Biochemist: The target is a NUDIX hydrolase from Flavobacteriia: MKPFNVRVYALLEHKGKLLVIHEPFQGKLIYKFPGGGLEFGEGTRDCLKREFKEELYLDVVIGPHFYTQDFFVRNAFDPTEQVLLIYYKVTITDKALAKLKVLDADINELLWIKPTDLNAEKFTLDADKVVIELYKKENFES

The starting minibinder is: MQIYIRKIKSEEEFEKLKEKLLKIFPDVKISEEKNESGYFIVFENDEDTIKRITNLDFDELLK

Predicted complex (target, then binder):
Amino acid sequence: MKPFNVRVYALLEHKGKLLVIHEPFQGKLIYKFPGGGLEFGEGTRDCLKREFKEELYLDVVIGPHFYTQDFFVRNAFDPTEQVLLIYYKVTITDKALAKLKVLDADINELLWIKPTDLNAEKFTLDADKVVIELYKKENFES
Amino acid sequence: MQIYIRKIKSEEEFEKLKEKLLKIFPDVKISEEKNESGYFIVFENDEDTIKRITNLDFDELLK
């Protein structure tokens, strides 16, 4: 049986900007949204809470579901796996954000970007590109 | 106020970057964070200053 790799990512908006990380992928530094792999024994919301605490020492508030990838994606690192990506809106208080620490060795840069300044071409996952365009439409065309 | 964090290689790089960046941005808040995951330079300032910092070529600053 070919396994599924479920990954959960966050659109963490604070003061009109989204949190973006810059990290290595296949020898290149790429932009991505924070998050990670769903582990057995947790829900998708628990996954995001755990990832933010583990990677950034942040206590976040998980908001509504935003997008679930609805097309086939083969895992680029393990072609025997299919990838499923799930995105949530996330918020954070100023008090919690003040505790920010980078605890993930892969993170090269951590930055806040206005949605209008997001460049989909710098994101690797096709689902990230879809999410960027959907988020821009929700915030700037409606 | 906005936070920008960037991984660096060493305390030598931190001191060199801090020295040069304070000449450009005298009021910028610069700190360091070192832990088992790496060495990081941390910036906290207004949005415009952070935008200017993120557009700098750090490799050129370290020469």

Structural biologist: Every structure and binding effect here is inferred by computation, not observed.

Biochemist: Would I3Y+Y4F strengthen the binder's grip?

Structural biologist: No, the predicted grip is far weaker. In the binder's first strand, Ile3 rests against target Leu100, while Tyr4 lies against target Glu109 and Leu111 and hydrogen-bonds to that glutamate. The variant cannot be placed reliably, so I can only suspect the missing hydroxyl or the extra bulk at position 3. The starting design remains the incumbent.

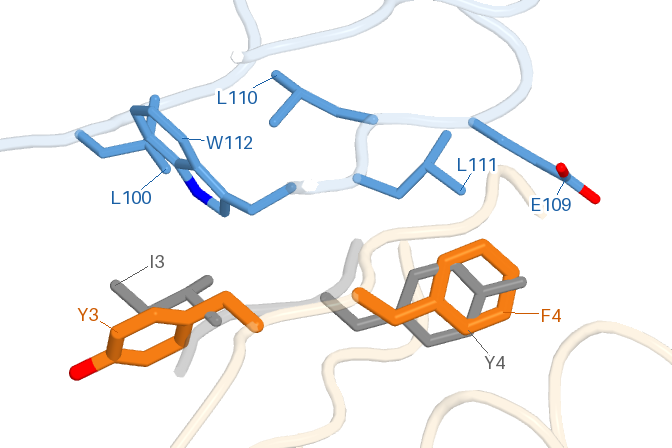
Y4F and I3Y, with old side chains gray, new ones orange, and target residues including Leu100, Glu109 and Leu111 blue. In every panel, a dashed line is a polar contact in that particular model; the discussion ignores those that don't recur across predictions.

Biochemist: Does R6Y+F40V+E47W enhance affinity over the incumbent?

Structural biologist: No, predicted affinity is greatly diminished, and no dependable complex emerges. Binder Arg6 and Glu47 normally form salt bridges with target Glu109 and Lys17, respectively, and binder Phe40 covers target Val102. Removing both charges while shrinking that hydrophobic cover plausibly costs too much.

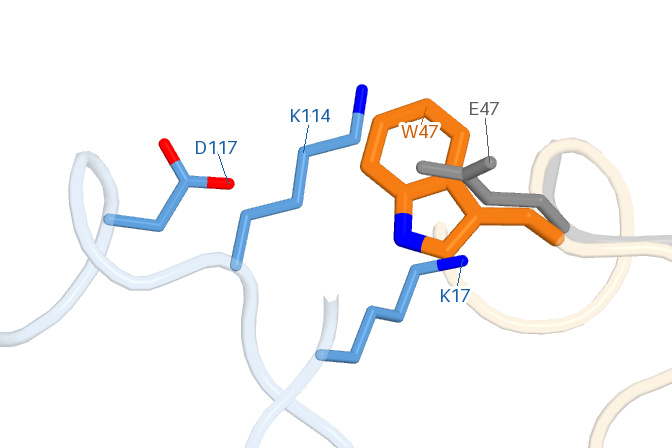
E47W, laid onto the incumbent's pose, near target Lys17, Lys114 and Asp117.

Biochemist: Is the binder improved by I3L+R6A?

Structural biologist: It appears not; modelled binding worsens. Alanine cannot replace the salt bridge to target Glu109. Binder Leu3 only grazes target Leu110 and Trp112, leaving Leu100, and binder Ile5 also shifts from Leu100 to Leu110. Either change could be responsible.

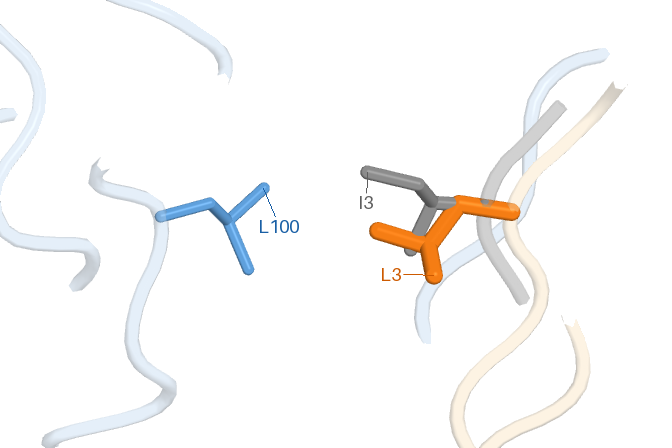
I3L beside target Leu100.

Biochemist: In your view, does E33Q+F40W make it stick better?

Structural biologist: Yes, predicted binding improves greatly, and this becomes the incumbent. Glu33, in the binder's second strand, has no steady contact, whereas neutral Gln33 lies against target Lys101 and Val102 and hydrogen-bonds to the Val102 backbone. In the third strand, Trp40 keeps phenylalanine's contact with Val102 and adds a hydrogen bond to the backbone of target Ile107. Both bring NH donors, which probably suit exposed carbonyls in this target loop, though this step cannot divide the credit.

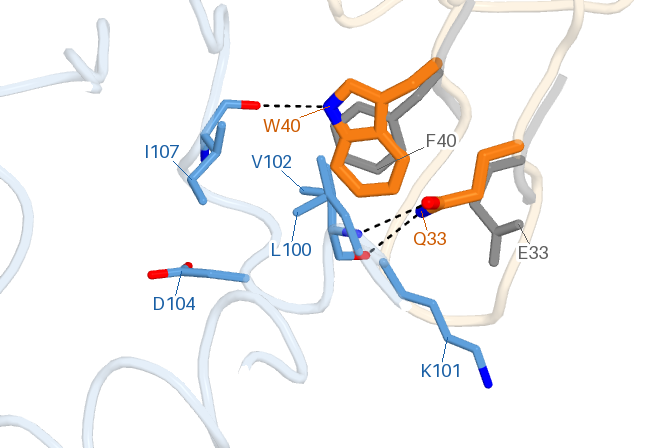
F40W and E33Q with target Lys101, Val102 and Ile107.

Biochemist: Would it bind better or worse after I5L+Q33S+L62I?

Structural biologist: Far worse, by prediction, with no trustworthy placement. Binder Ile5 sits against target Leu100 and Val102 and pairs its backbone with target Leu110. Leucine may suit that strand less well, and serine may be too short to replace binder Gln33. Leu62, in the binder's third helix, has no steady target contact to lose.

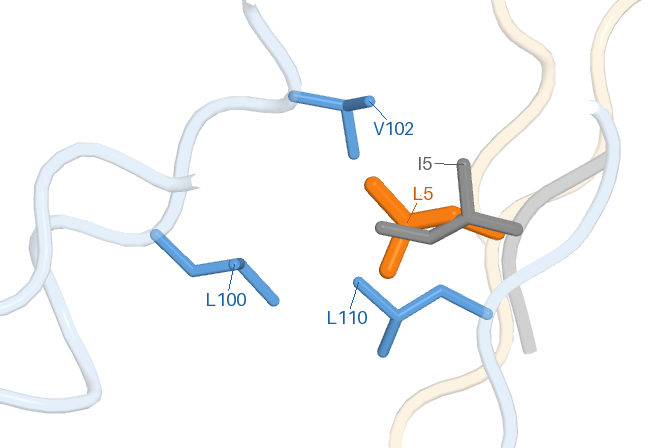
I5L among target Leu100, Val102 and Leu110.

Biochemist: Would I5T+R6H tighten the grip?

Structural biologist: No, the computed grip weakens sharply. Binder Thr5 keeps the backbone pairing and touches target Leu110, but gives up Leu100 and Val102. Binder His6 hydrogen-bonds to target Glu109 in place of a salt bridge. Strand pairing seems to need hydrophobic or charged support from the side chains.

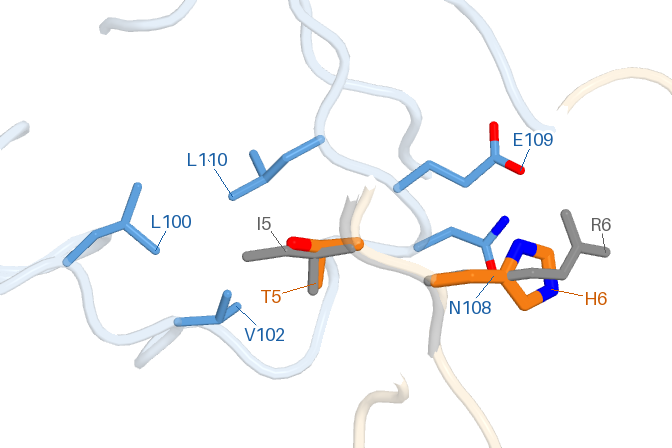
I5T and R6H with target Leu100, Val102, Glu109 and Leu110.

Biochemist: Does Y4W+Q33L show enhanced affinity?

Structural biologist: No, expected affinity is much lower. Binder Trp4 keeps tyrosine's contacts with target Glu109 and Leu111. Binder Leu33 still meets target Lys101 and Val102, but its side chain cannot hydrogen-bond. Salt bridges also vanish between binder Arg6 and target Glu109, and between binder Lys51 and target Asp117, so the damage may extend beyond the changed positions.

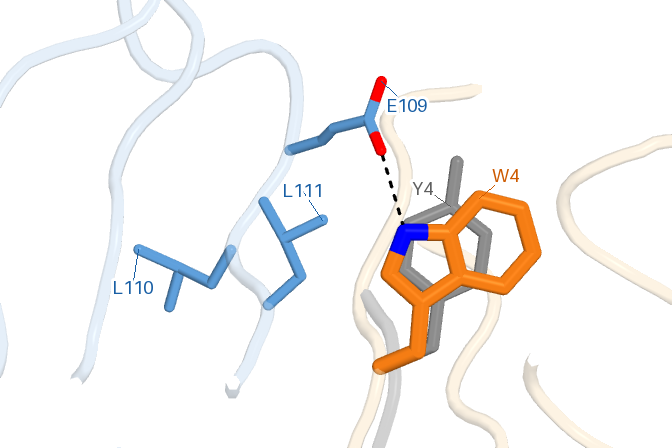
Y4W beside target Glu109, Leu110 and Leu111.

Biochemist: Is Q2W+W40V an improvement?

Structural biologist: It appears not; predicted binding is far worse and the arrangement uncertain. Binder Gln2 touches target Lys17 and Trp112 and bonds to the latter's backbone, where tryptophan might crowd. At binder position 40, valine lacks the ring and donor that engage the target loop.

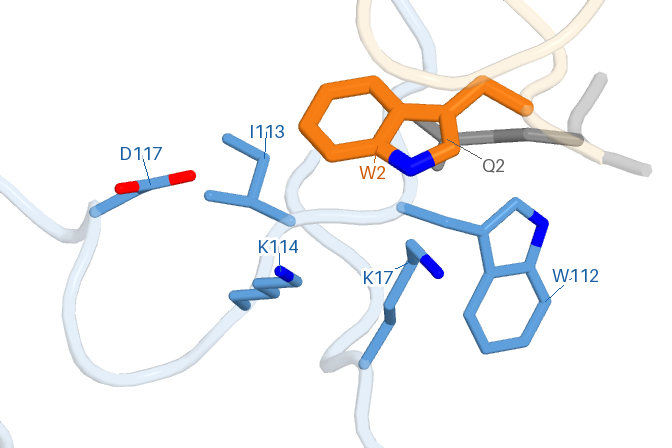
Q2W near target Lys17, Trp112 and Lys114.

Biochemist: Does I5R+R6K help it stick?

Structural biologist: No, computed binding is much poorer, without a reliable complex. Arginine at binder position 5 would push charge toward hydrophobic target Leu100 and Val102. That seems the likelier problem, although binder Lys6, while still positive, may not match arginine's geometry at target Glu109.

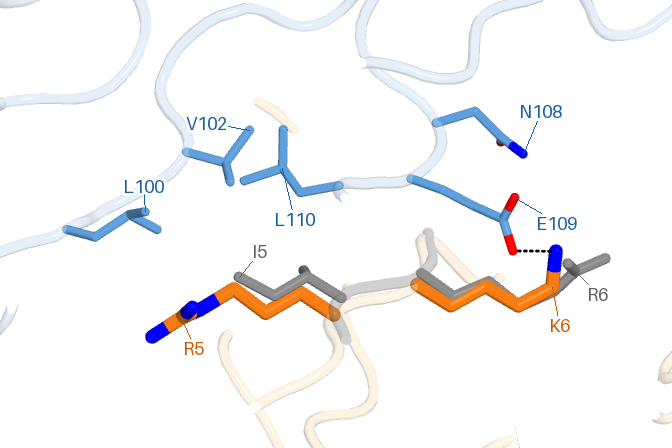
I5R and R6K with target Leu100, Val102 and Glu109.

Biochemist: Better or worse after Y4W+R6G?

Structural biologist: Far worse in the prediction, which settles on no clear binding mode. Glycine removes the side chain that pairs with target Glu109 and may loosen the binder's first strand. Tryptophan adds bulk where binder Tyr4 meets Glu109 and Leu111 on the target, and could share the blame.

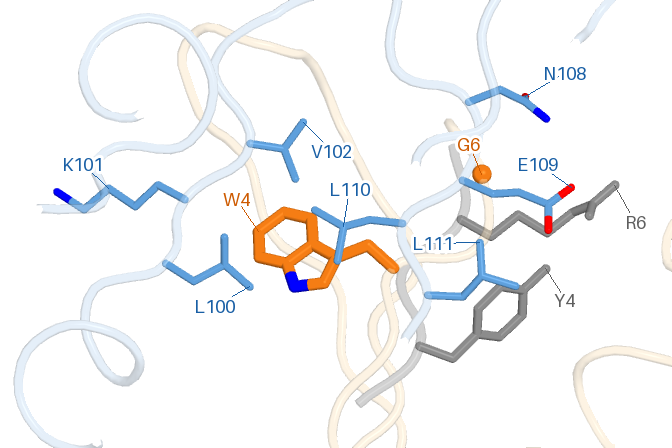
Y4W and R6G, laid onto the incumbent's pose, near target Asn108, Glu109 and Leu111.

Biochemist: Would I3M+S37G+E47D strengthen the grip?

Structural biologist: No, predicted binding stays roughly where it is, so the incumbent stands. Binder Met3 only brushes the target, as Ile3 now does. Gly37, in a binder loop, loses serine's contacts with target Leu103, and binder Asp47 keeps the salt bridge to target Lys17 but not Lys114. New contacts may compensate: binder Gln33 bonds to the backbone of target Leu100, and binder Trp40 reaches target Ala105.

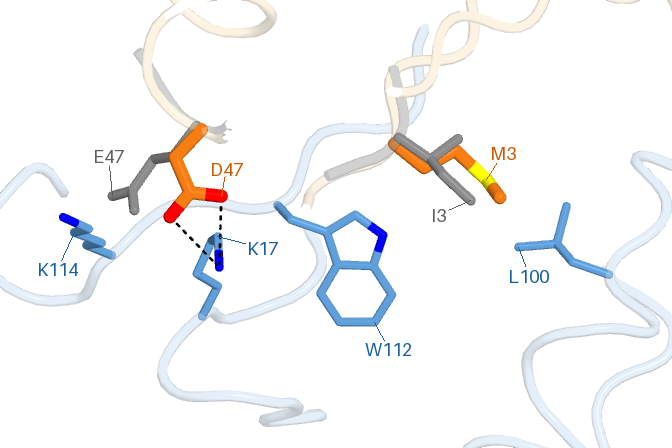
E47D and I3M with target Lys17, Leu100, Trp112 and Lys114.

Biochemist: Does R6N+K7F+K51R raise affinity?

Structural biologist: No, modelled affinity falls steeply, and the binder's position is unresolved. Asparagine removes the charge facing target Glu109. Phenylalanine cannot reproduce the hydrogen bond from binder Lys7 to the backbone of target Ala105. K51R, in the binder's second helix, preserves the charge facing target Asp117, but its own effect is unknown.

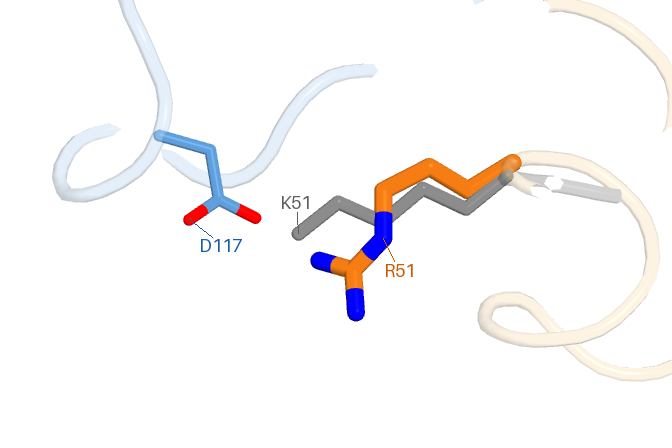
K51R, laid onto the incumbent's pose, beside target Asp117.

Biochemist: Is the binder improved by S31T+W40F?

Structural biologist: It appears not; predicted binding worsens. Binder position 31 makes no lasting contact with the target either way. Binder Phe40 still covers target Val102 but loses the bond to the Ile107 backbone. That points to tryptophan's ring NH as useful, although an indirect effect of binder Thr31 remains possible.

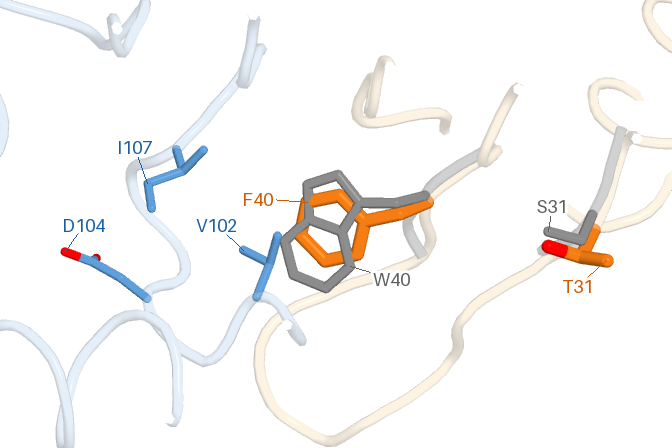
W40F and S31T with target Val102, Asp104 and Ile107.

Biochemist: Do you expect Q33W+N35V+W40H to stick better?

Structural biologist: No, I expect much worse binding. Binder His40 retains the contacts with target Val102 and Ile107. Binder Trp33 lies along target Leu100 through Val102, and binder Val35 touches Leu103, but both forfeit hydrogen bonds to the Val102 backbone. Binder Ser37 also loses its bond to Leu103. Nonpolar contact seems a poor substitute for hydrogen bonding at binder positions 33 and 35.

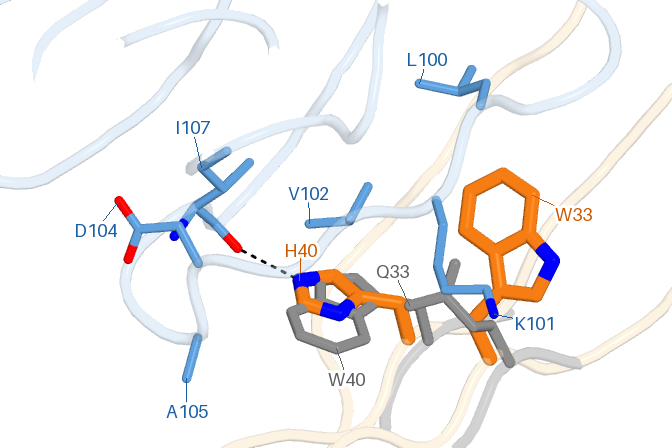
W40H and Q33W with target Leu100, Lys101, Val102 and Ile107.

Biochemist: Would binding be better or worse with Q2N+Y4N+K7R?

Structural biologist: Much worse, as computed. Binder Asn2 bonds to target Lys17 but leaves Trp112. Binder Asn4 keeps target Leu111 but loses Glu109, probably for lack of reach. Binder Arg7 preserves lysine's contacts and adds a bond to the backbone of target Ile107, which does not rescue the combination.

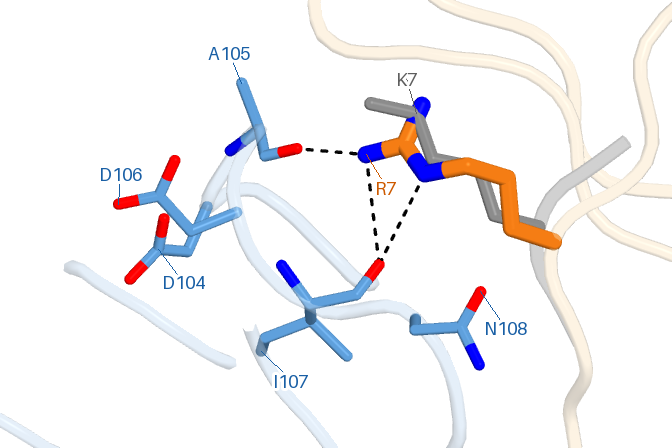
K7R beside target Ala105, Ile107 and Asn108.

Biochemist: Does I3Q+E19S+W40F enhance affinity?

Structural biologist: No, predicted affinity is diminished. Binder Gln3 stays at the fringe of the interface, and position 19, in the binder's first helix, has no steady contact before or after. Binder Phe40 again lacks the bond to target Ile107, which supports the case for tryptophan without isolating it.

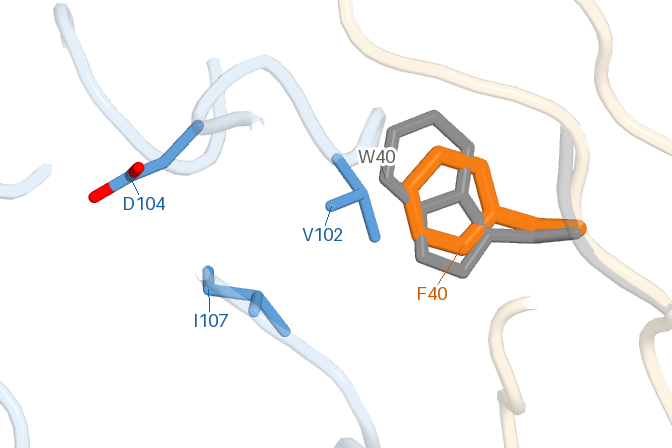
W40F near target Val102, Asp104 and Ile107.

Biochemist: Would Y4I+R6E give a firmer grip?

Structural biologist: No, the predicted grip is far weaker, with no credible placement. Both binder positions normally engage target Glu109. Isoleucine cannot supply tyrosine's hydrogen bond, and glutamate would probably turn arginine's attraction into repulsion. The incumbent keeps Tyr4 and Arg6.

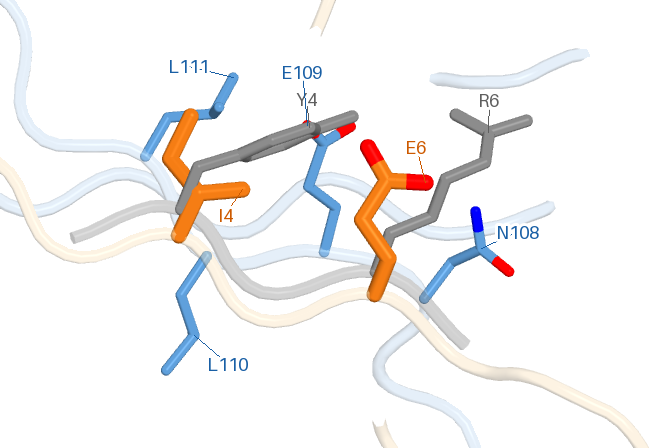
Y4I and R6E with target Asn108, Glu109, Leu110 and Leu111.

Biochemist: Is the binder improved by Q2N+S37A+E47D?

Structural biologist: It appears so; predicted binding improves, making this the incumbent. Binder Asn2 keeps target Lys17 and the bond to the Trp112 backbone. Binder Ala37 touches target Leu103 without serine's hydrogen bond. Binder Asp47 maintains salt bridges to target Lys17 and Lys114 and now nestles against both. Elsewhere, binder Thr54 gains target Leu111, while binder Ile5 loses Leu100. Shorter side chains may let the second helix settle closer, but no single change can take the credit.

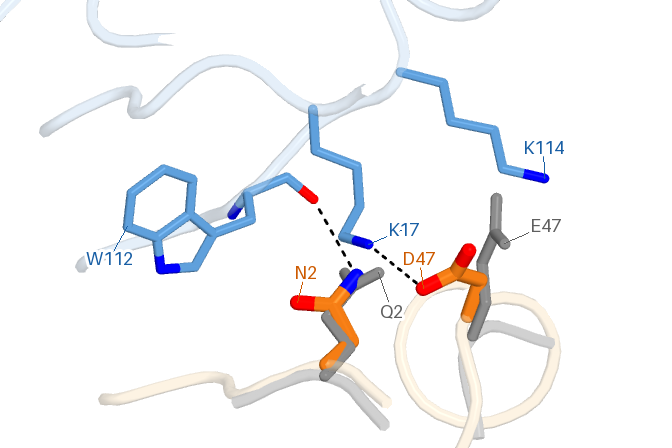
E47D and Q2N with target Lys17, Trp112 and Lys114.

Biochemist: Does N2L+Y4L+K7M make it stick better?

Structural biologist: No, modelled binding is far worse. These nonpolar side chains still touch the target, but lose the hydrogen bonds to its Trp112 backbone, Glu109 and Ala105 backbone, respectively. Binder Asp47 also leaves target Lys114, and binder Thr54 leaves target Leu111. These positions seem to need polar groups as well as shape.

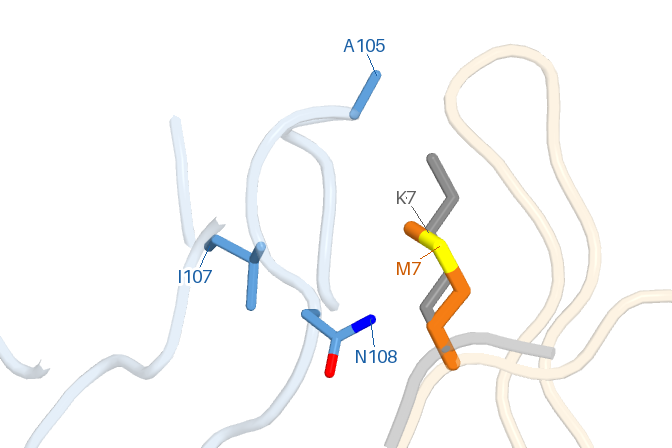
K7M beside target Ala105, Ile107 and Asn108.

Biochemist: Which design comes out best overall?

Structural biologist: The one carrying Q2N+E33Q+S37A+F40W+E47D, predicted to bind far better than the start, with a confidently modelled interface: MNIYIRKIKSEEEFEKLKEKLLKIFPDVKISEQKNEAGYWIVFENDDDTIKRITNLDFDELLK

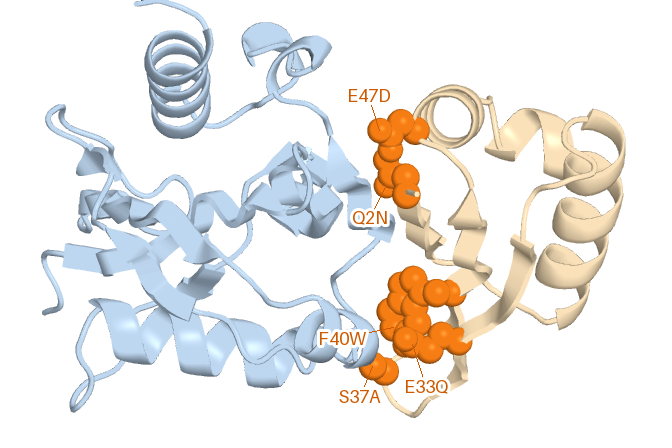
The whole final complex, with the target pale blue, the binder pale orange, and side chains that differ from the start as orange spheres.

Biochemist: What does this target want from a binder?

Structural biologist: The predictions favor a first strand paired with target Asn108 and Leu110. It carries Tyr4 and Arg6 for target Glu109, hydrophobic Ile5 for target Val102 and Leu110, and donors at positions 2 and 7 for the target backbone. Along the target loop, they favor amides at binder positions 33 and 35 and tryptophan at 40, combining close contact with hydrogen bonds to target Val102 and Ile107. In the binder's second helix, an acid at 47 faces target Lys17 and Lys114, and Lys51 faces target Asp117.

Binder positions 3 and 37 look more tolerant. Because the changes come in groups, individual preferences remain inferences, but the predictions argue against replacing Arg6, putting polar or charged residues at position 5, and trading the donors on the binder's strands for purely nonpolar side chains.